# Reshaping a helical minibinder against crustacean profilin

A lone tyrosine is the only aromatic residue in one patch on profilin, an actin-binding protein, here from a crustacean of the group Eumalacostraca. It sits on a strand between a valine and a leucine, with three arginines and a short helix nearby.

The target sequence: MSWNTYVENLENTNNVAKAAICGQDGSTWACSQGWNISPQEAQTLAAAFKDSSVLVEKGMFVGGERFVYLSGDDEVLRGRKGQTGLHVSKTKSAIIIGFYQDPTQPSQCAKEVDNVAEYLKSQNL

The starting design, a helical minibinder of 65 residues: NKQAEEEALNDLKELMDEFGLKEEARKAAIEEFRRLMKEKGKLSHKTLYEIAQKKKEEYEKKENQ

Folding the sequences together gives this model.
């Protein structure tokens, strides 16, 4: 299954309006059409699972937009901007970024993104 | 300005929802937010996070007693 297929499957759930899969080095493996996530944005997110201080200080930046950093741990980061939000999960090799907007609830997006992350982990990715 | 204050308050509300602050903790957090906004005119994301975190900790202490 291609990385683009994972992004398309997330979009087709209707619980994830845009998605991206990035390597831990910030490279984009797949991303929703029209959404541009810089290597710096992805690298900052990848590093934040170990140390969220940058997100606490500055917020979360994805696609050139700043989201309020809400919470996170060594597996998940969460952000919100008005009626939109982010759920970011990591695996060994990647981070998976889900963007949702109202009326989608944060937990609906989180479930879809986490399902992909768990599948990739089961494949040693 | 008004838009920036409204955005900061909305950010605080999102943090309070994420942290699970109940009515009393939310009131206290909003009061602290308004006091600091009046004093400083602008609040960083870090300050908003700290307001919510402090009230979460105070709330959890009360529940555990």
């Amino acid at each position: 299954m291609s990385w683009n297929t994972y992004v398309e499957n997330l979009e087709n759930t209707n619980n994830v309006a845009k998605a991206a899969i990035c390597g831990q080095d910030g490279s984009t493996w797949a991303c929703s059409q029209g959404w541009n996530i810089s290597p710096q944005e992805a690298q900052t997110l990848a590093a934040a699972f170990k140390d969220s201080s940058v997100l606490v200080e500055k917020g979360m930046f994805v696609g050139g937009e700043r989201f309020v950093y809400l919470s996170g741990d060594d597996e998940v980061l969460r952000g919100r901007k008005g009626q939109t939000g982010l759920h970011v999960s990591k695996t060994k090799s990647a981070i998976i970024i889900g963007f949702y907007q109202d009326p989608t609830q944060p937990s609906q997006c989180a479930k879809e993104v986490d399902n992909v992350a768990e599948y990739l982990k089961s494949q040693n990715l | 300005n008004k838009q920036a204050e409204e955005e900061a308050l909305n950010d605080l509300k999102e943090l309070m929802d994420e942290f699970g602050l109940k009515e009393e903790a939310r009131k206290a957090a909003i009061e602290e937010f308004r006091r600091l906004m009046k004093e400083k005119g602008k609040l960083s994301h870090k300050t908003l996070y700290e307001i919510a975190q402090k009230k979460k900790e105070e709330y959890e202490k009360k529940e555990n007693q």

Every structure and outcome here came from a computer prediction of the interface, and none was confirmed by experiment. A script chose the replacements and applied them to the best binder so far, called the baseline. The starting design had no convincing predicted position on profilin, so it offered no reliable contacts.

## Design 1: Met11, Ser14, Trp15 and Val45

The binder's first helix took methionine in place of Asp11, serine in place of Glu14 and tryptophan in place of Leu15, while its third took valine in place of His45. The design scored below the baseline. Despite its greasier surface, it found no dependable position.

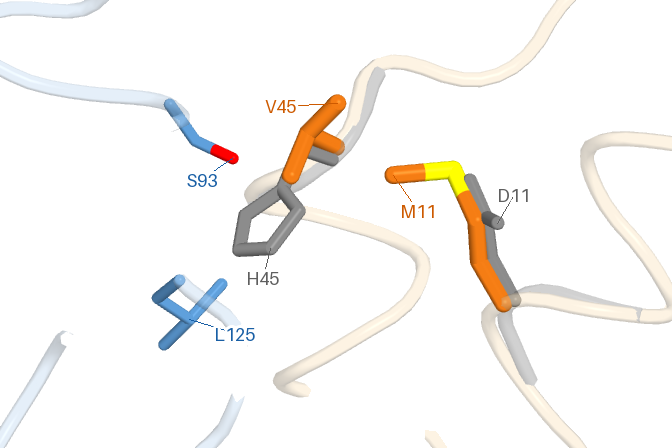
Valine in place of His45 and methionine in place of Asp11, with the old binder overlaid on the new pose, old side chains gray, new ones orange and the target's Ser93 and Leu125 blue. Each close-up shows one of several predicted models, with close polar atoms joined by dashes; only those that persist from model to model count as bonds in the text.

## Design 2: Phe14, Leu18, Arg46 and Phe49

This binder carried phenylalanine in place of both Glu14 and Tyr49, leucine in place of Glu18 and arginine in place of Lys46. Predicted binding was weaker. The placement stayed uncertain, leaving no contacts to explain why.

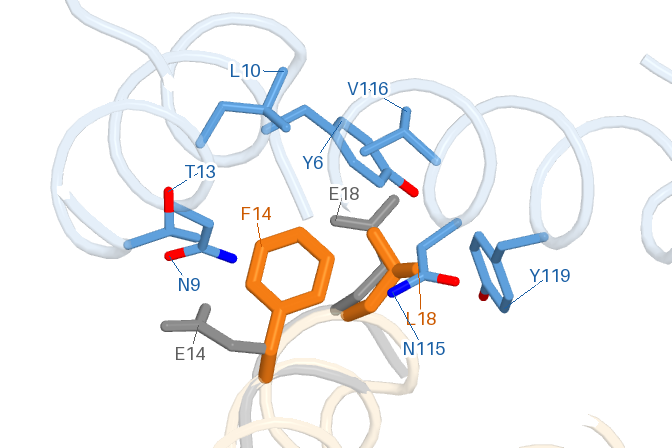
Leucine in place of Glu18 and phenylalanine in place of Glu14, with the target's Tyr6, Leu10 and Tyr119 and the old binder overlaid on the new pose.

## Design 3: Leu19 and Ile49

Leucine in place of Phe19 and isoleucine in place of Tyr49 removed an aromatic ring from each of the binder's first and third helices. The pair ranked worse, and the model still could not settle where the binder belonged.

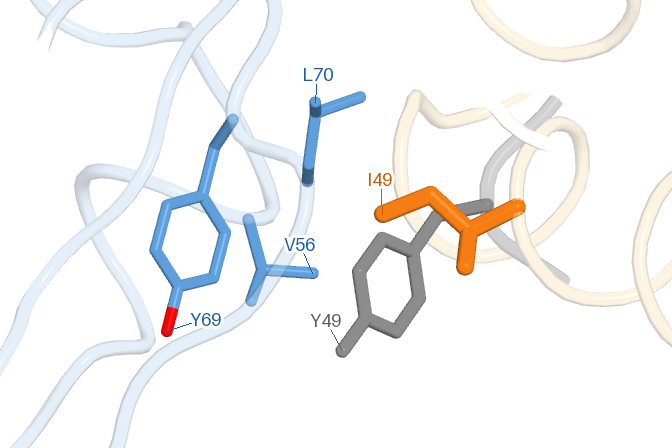
Isoleucine in place of Tyr49, with the target's Val56, Tyr69 and Leu70.

## Design 4: Gln14 and Asn15

Two neutral amides entered the binder's first helix, glutamine in place of Glu14 and asparagine in place of Leu15. By the model, this design was less likely to bind. No trustworthy interface emerged, and the starting design remained the baseline.

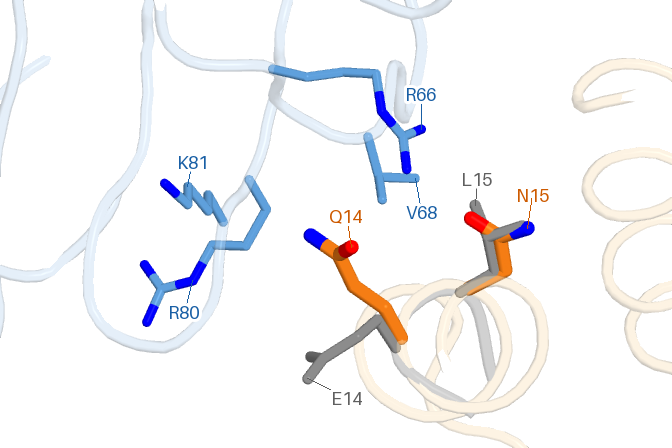
Glutamine in place of Glu14 and asparagine in place of Leu15, with the target's Arg66, Val68 and Arg80 and the old binder overlaid on the new pose.

## Design 5: His49

The only replacement was histidine in place of Tyr49, on the binder's third helix. It scored above the starting design and became the baseline.

The binder now had a defined position. Its His49 lay against the target's Val56 and Tyr69 and hydrogen-bonded to the backbone of that tyrosine. Histidine carries hydrogen-bonding nitrogens within a compact ring, which probably let it pack and reach the backbone at once. Tyrosine holds its polar group farther out.

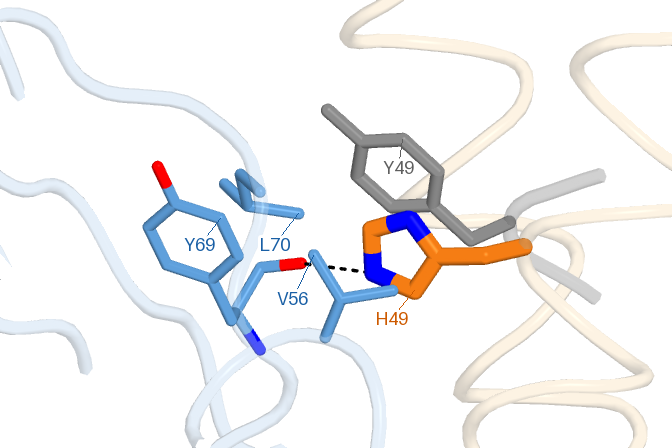
Histidine in place of Tyr49, with the target's Val56, Tyr69 and Leu70.

## Design 6: Lys14, Gly18, Pro19 and Met45

The binder received lysine in place of Glu14, glycine in place of Glu18, proline in place of Phe19 and methionine in place of His45. The two glutamates had formed salt bridges with the target's Arg80 and Arg78, respectively, and Phe19 had grazed its Leu70. His45 had touched the target's Val56 through Gly59 and Val68, with a hydrogen bond to Arg66.

The design ranked far worse and could no longer be placed reliably. Losing both salt bridges may have contributed, as may putting glycine and proline into a helix.

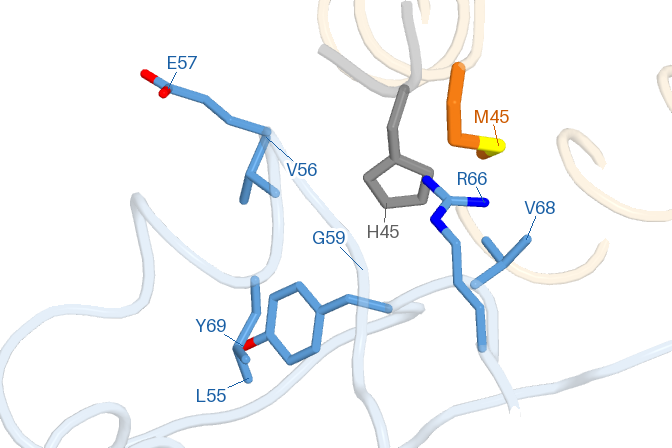
Methionine in place of His45, with the target's Val56, Glu57, Arg66 and Val68.

## Design 7: Ile14, Pro23, Leu45 and Ala63

Isoleucine in place of Glu14 changed the binder residue lying against the target's Val68 and Arg80, and leucine in place of His45 changed the one bonded to its Arg66. Proline in place of Glu23 and alanine in place of Glu63 affected binder positions with no lasting contact. Predicted binding was far stronger, and all four were carried forward.

Ile14 still touched the target's Val68 and Arg80, without the salt bridge, while Leu45 touched only its Lys58. Other contacts lapsed too, including a hydrogen bond from the binder's Glu18 to the target's Ser71. Isoleucine may suit the nonpolar surface of a valine and an arginine's stem, but the contacts do not explain so large a gain, and no single replacement can take the credit.

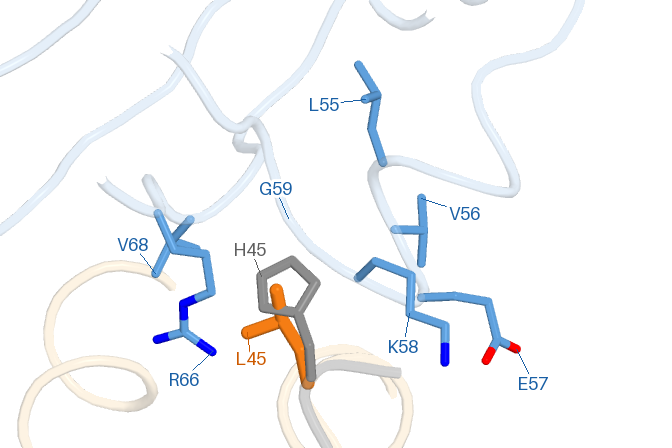
Leucine in place of His45, with the target's Val56, Lys58 and Arg66.

## Design 8: Tyr14

Tyrosine in place of Ile14 put a ring where the binder had rested on the target's Val68 and Arg80. This scored far below the baseline.

Tyr14 kept the arginine contact and hydrogen-bonded to the backbone of the target's Gly82, but left Val68. The binder's Asp11 also lost its salt bridge to the target's Arg66. The larger side chain probably shifted the first helix, at a cost that contacts gained with the target's Leu70 and Ser71 did not repay.

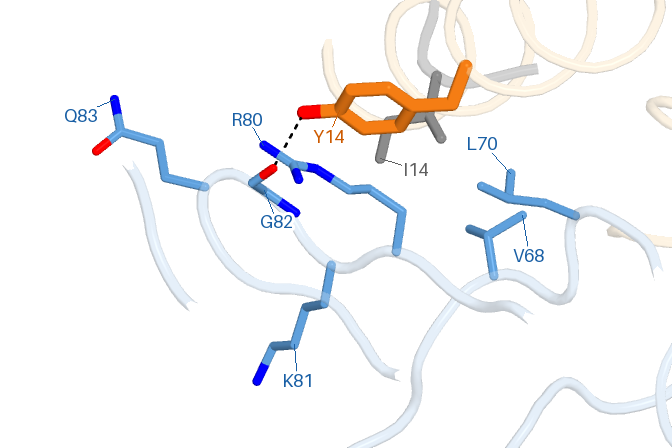
Tyrosine in place of Ile14, with the target's Val68, Arg80 and Gly82.

## Design 9: Glu45 and Tyr46

The binder's third helix took glutamate in place of Leu45, which had touched the target's Lys58, and tyrosine in place of Lys46, which had touched its Glu57. The model judged binding far less likely and gave no firm placement. Adding a negative charge and removing a positive one near that target glutamate may have been unfavorable.

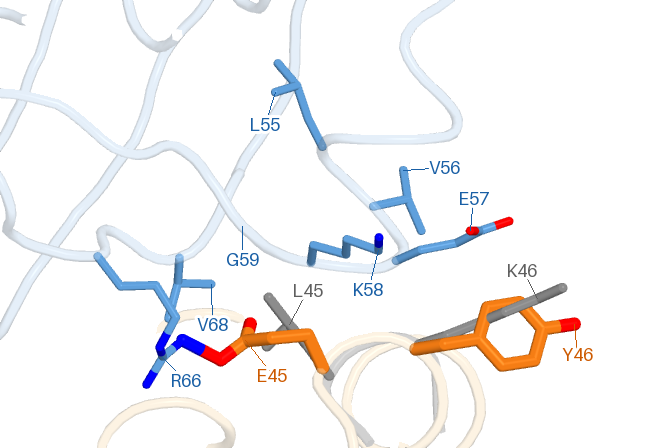
Glutamate in place of Leu45 and tyrosine in place of Lys46, with the target's Glu57 and Lys58.

## Design 10: Glu11, Arg15, Leu18 and Glu46

Here the binder had glutamate in place of both Asp11 and Lys46, arginine in place of Leu15 and leucine in place of Glu18. Asp11 had paired with the target's Arg66 and, like Leu15, touched its Val68. Glu18 had met the target's Leu70, and Lys46 its Glu57.

Predicted binding was far weaker, and the interface became uncertain. Repulsion is plausible, since the new arginine approached an arginine-rich surface and the binder's Glu46 stood where it could meet another glutamate.

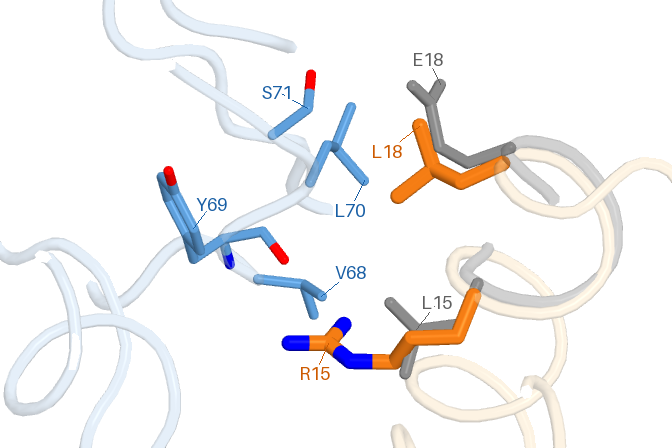
Leucine in place of Glu18 and arginine in place of Leu15, overlaid on the earlier pose, with the target's Val68 and Leu70.

## Design 11: Ala10, Glu11, Glu14 and Glu23

This binder had alanine in place of Asn10 and glutamate in place of Asp11, Ile14 and Pro23. Only Asp11 and Ile14 had made steady contacts, sharing the target's Val68 and reaching its Arg66 and Arg80, respectively. The design ranked worse.

Glu11 preserved the aspartate's contacts, while Glu14 formed a salt bridge with the target's Arg80 but lost Val68. That hints that nonpolar packing was worth more here than a charge pair, although the other replacements cloud the comparison.

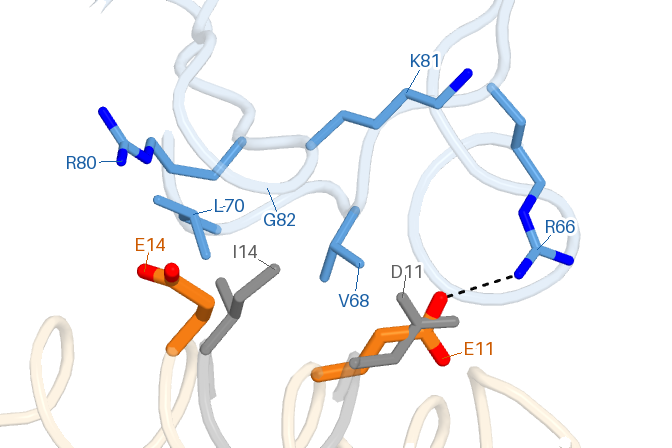
Glutamate in place of Ile14 and Asp11, with the target's Arg66, Val68 and Arg80.

## Design 12: Asn11 and Leu19

Asparagine in place of Asp11 neutralized the binder's partner for the target's Arg66, and leucine in place of Phe19 changed a residue that had brushed its Leu70. The result scored below the baseline.

Asn11 stayed against the target's Val68, but the salt bridge was gone, and the binder's Ile14 slipped off that valine. Leu19 made no lasting contact. The missing charge seems the likelier cause.

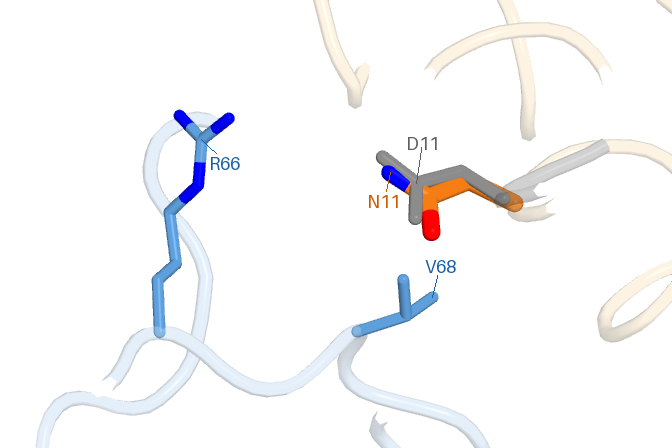
Asparagine in place of Asp11, with the target's Arg66 and Val68.

## Design 13: Gln49

The binder took glutamine in place of His49, which had leaned on the target's Val56 and bonded to its Tyr69 backbone. By the model, it was far less likely to bind. Glutamine kept the hydrogen bond but lost the valine contact, suggesting that the bond alone was not enough.

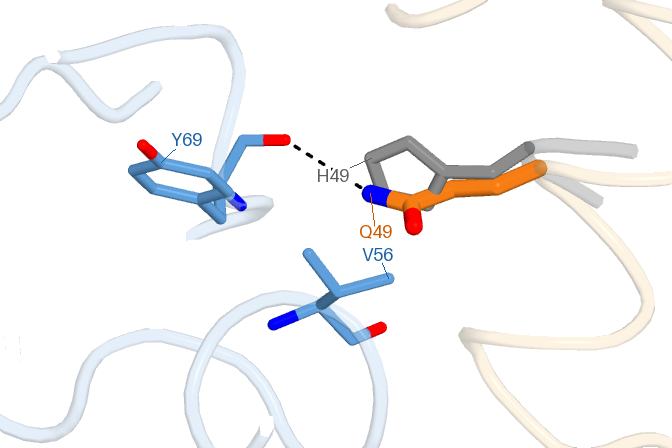
Glutamine in place of His49, with the target's Val56 and Tyr69.

## Design 14: Ala15, Asp18, Ile19 and Val45

Four binder side chains became smaller, with alanine in place of Leu15, aspartate in place of Glu18, isoleucine in place of Phe19 and valine in place of Leu45. Between them, the originals had reached the target's Val68, Leu70 and Lys58. This design ranked far worse and had no clear position. Trimming all four together may have removed too much packing surface.

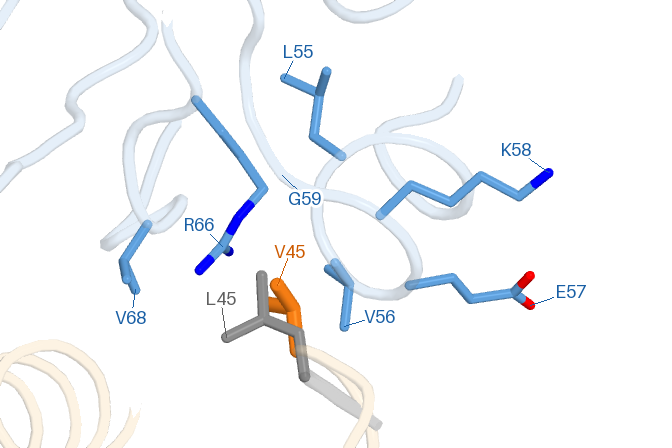
Valine in place of Leu45, with the target's Val56, Lys58 and Val68.

## Design 15: Trp49

Tryptophan in place of His49 enlarged the binder ring that had met the target's Val56 and Tyr69 backbone. Predicted binding was weaker. Tryptophan retained both the packing and the hydrogen bond, which may be why it cost less than glutamine. The contacts do not explain its shortfall against histidine, though bulk is a possibility.

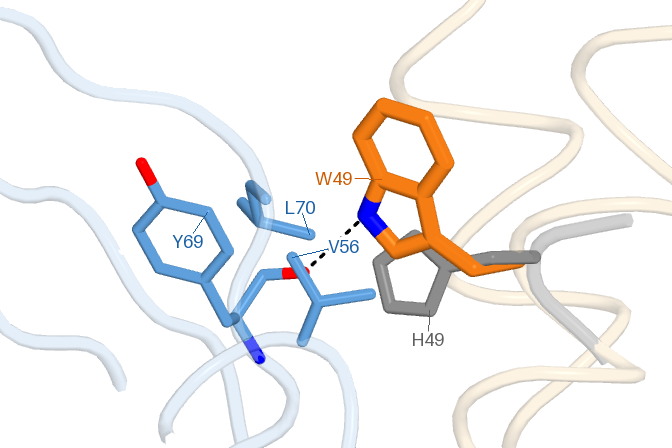
Tryptophan in place of His49, with the target's Val56, Tyr69 and Leu70.

## Design 16: Leu49

With leucine in place of His49, the binder offered a purely nonpolar side chain to the same target valine and backbone. It scored far below the baseline, and the model lost confidence in its placement. Leucine's side chain cannot hydrogen-bond, so this position probably needed a polar atom as well as packing.

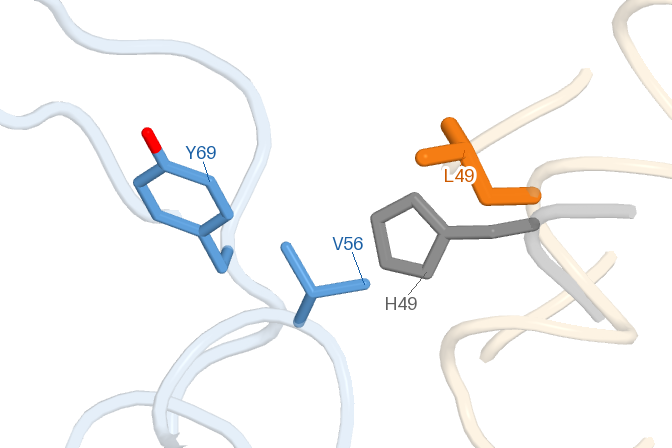
Leucine in place of His49, with the target's Val56 and Tyr69.

## Design 17: Phe18 and His46

Phenylalanine in place of Glu18 and histidine in place of Lys46 changed the binder residues touching the target's Leu70 and Glu57, respectively. The combination ranked worse.

Both contacts survived. Phe18 also reached the target's Ser71, and His46 added packing and a backbone-to-backbone hydrogen bond with its Val56. These additions do not account for the decline, which might reflect the two lost charges.

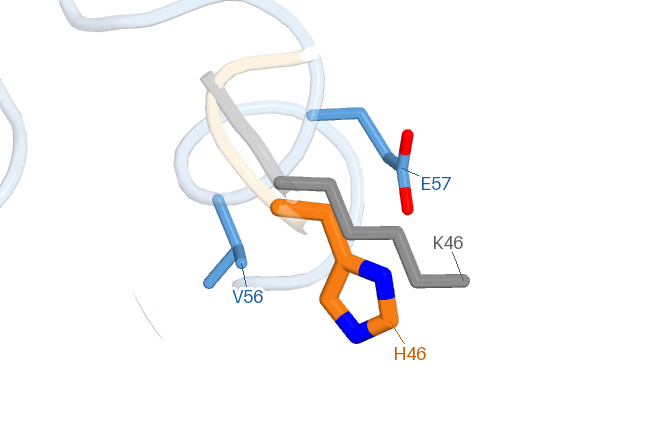
Histidine in place of Lys46, with the target's Val56 and Glu57.

## Design 18: Asp18 and Arg61

The binder received aspartate in place of Glu18, which had rested on the target's Leu70, and arginine in place of Lys61, which had no steady partner. The model found this design more likely to bind, and it became the baseline.

Asp18 held on to the target's Leu70 and added a salt bridge with its Arg78, while the binder's Arg61 made no lasting contact. The shorter acid may have positioned its charge better, although neither replacement was tried alone.

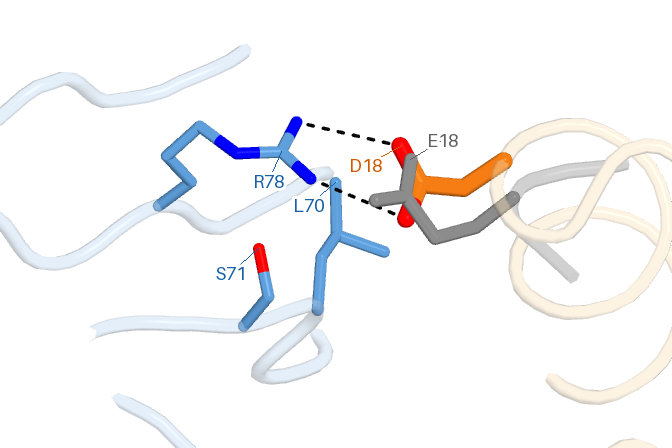
Aspartate in place of Glu18, with the target's Leu70, Ser71 and Arg78.

## Design 19: Arg19

Arginine in place of Phe19 put a charge at a binder position that had only skimmed the target's Leu70. The design scored above the baseline and was kept. Arginine's contact was just as marginal, so direct interactions do not explain the gain. A polar residue may simply suit this edge of the interface.

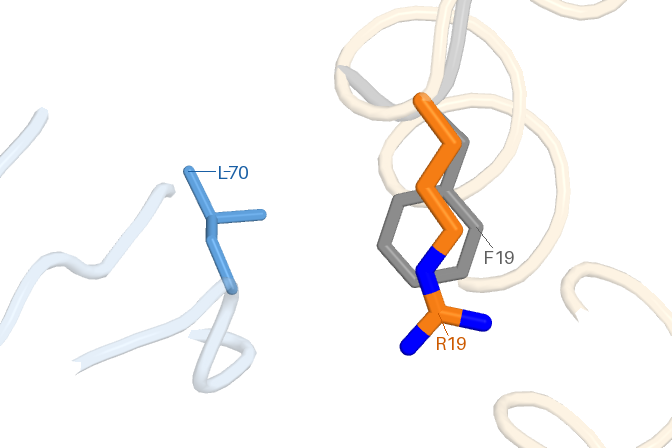
Arginine in place of Phe19, with the target's Leu70.

## The resulting binder

Design 19 was the best overall, ranking far better than the start and with a confidently predicted interface. It carried eight replacements: Ile14, Asp18, Arg19, Pro23, Leu45, His49, Arg61 and Ala63.

Its sequence: NKQAEEEALNDLKILMDDRGLKPEARKAAIEEFRRLMKEKGKLSLKTLHEIAQKKKEEYERKANQ

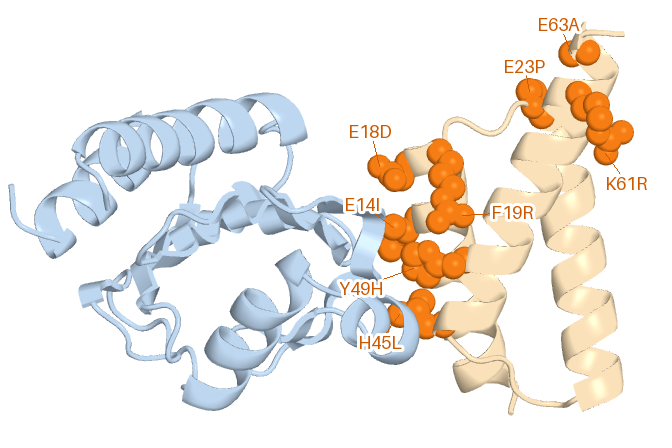
The whole final complex, with profilin pale blue, the binder pale orange and side chains that differ from the start as orange spheres.

## What this profilin wants from a binder

On the binder's third helix, the predictions favored a compact, hydrogen-bonding ring at position 49. Histidine there packed against the target's Val56 and Tyr69 and bonded to the tyrosine's backbone, and it outranked tyrosine, glutamine, tryptophan and leucine in direct comparisons. Nearby, the binder's Lys46 lay against the target's Val56 and Glu57. Every design that replaced it ranked worse, though always with other changes present.

On the first helix, they favored a nonpolar center flanked by acids. The binder's Ile14 and Leu15 covered the target's Val68, with the isoleucine also reaching its Arg80. On either side, the binder's Asp11 paired with the target's Arg66, and Asp18 paired with the target's Arg78 while touching its Leu70.

The predictions argued against tyrosine at binder position 14 and, less directly, against neutralizing Asp11, placing acids at positions 45 or 46, or shrinking several interface residues together. Extra contacts alone did not ensure stronger predicted binding. The best-ranked arrangement kept the target's Val68 covered, its Arg66 and Arg78 paired with acids, and a histidine at the backbone of its Tyr69.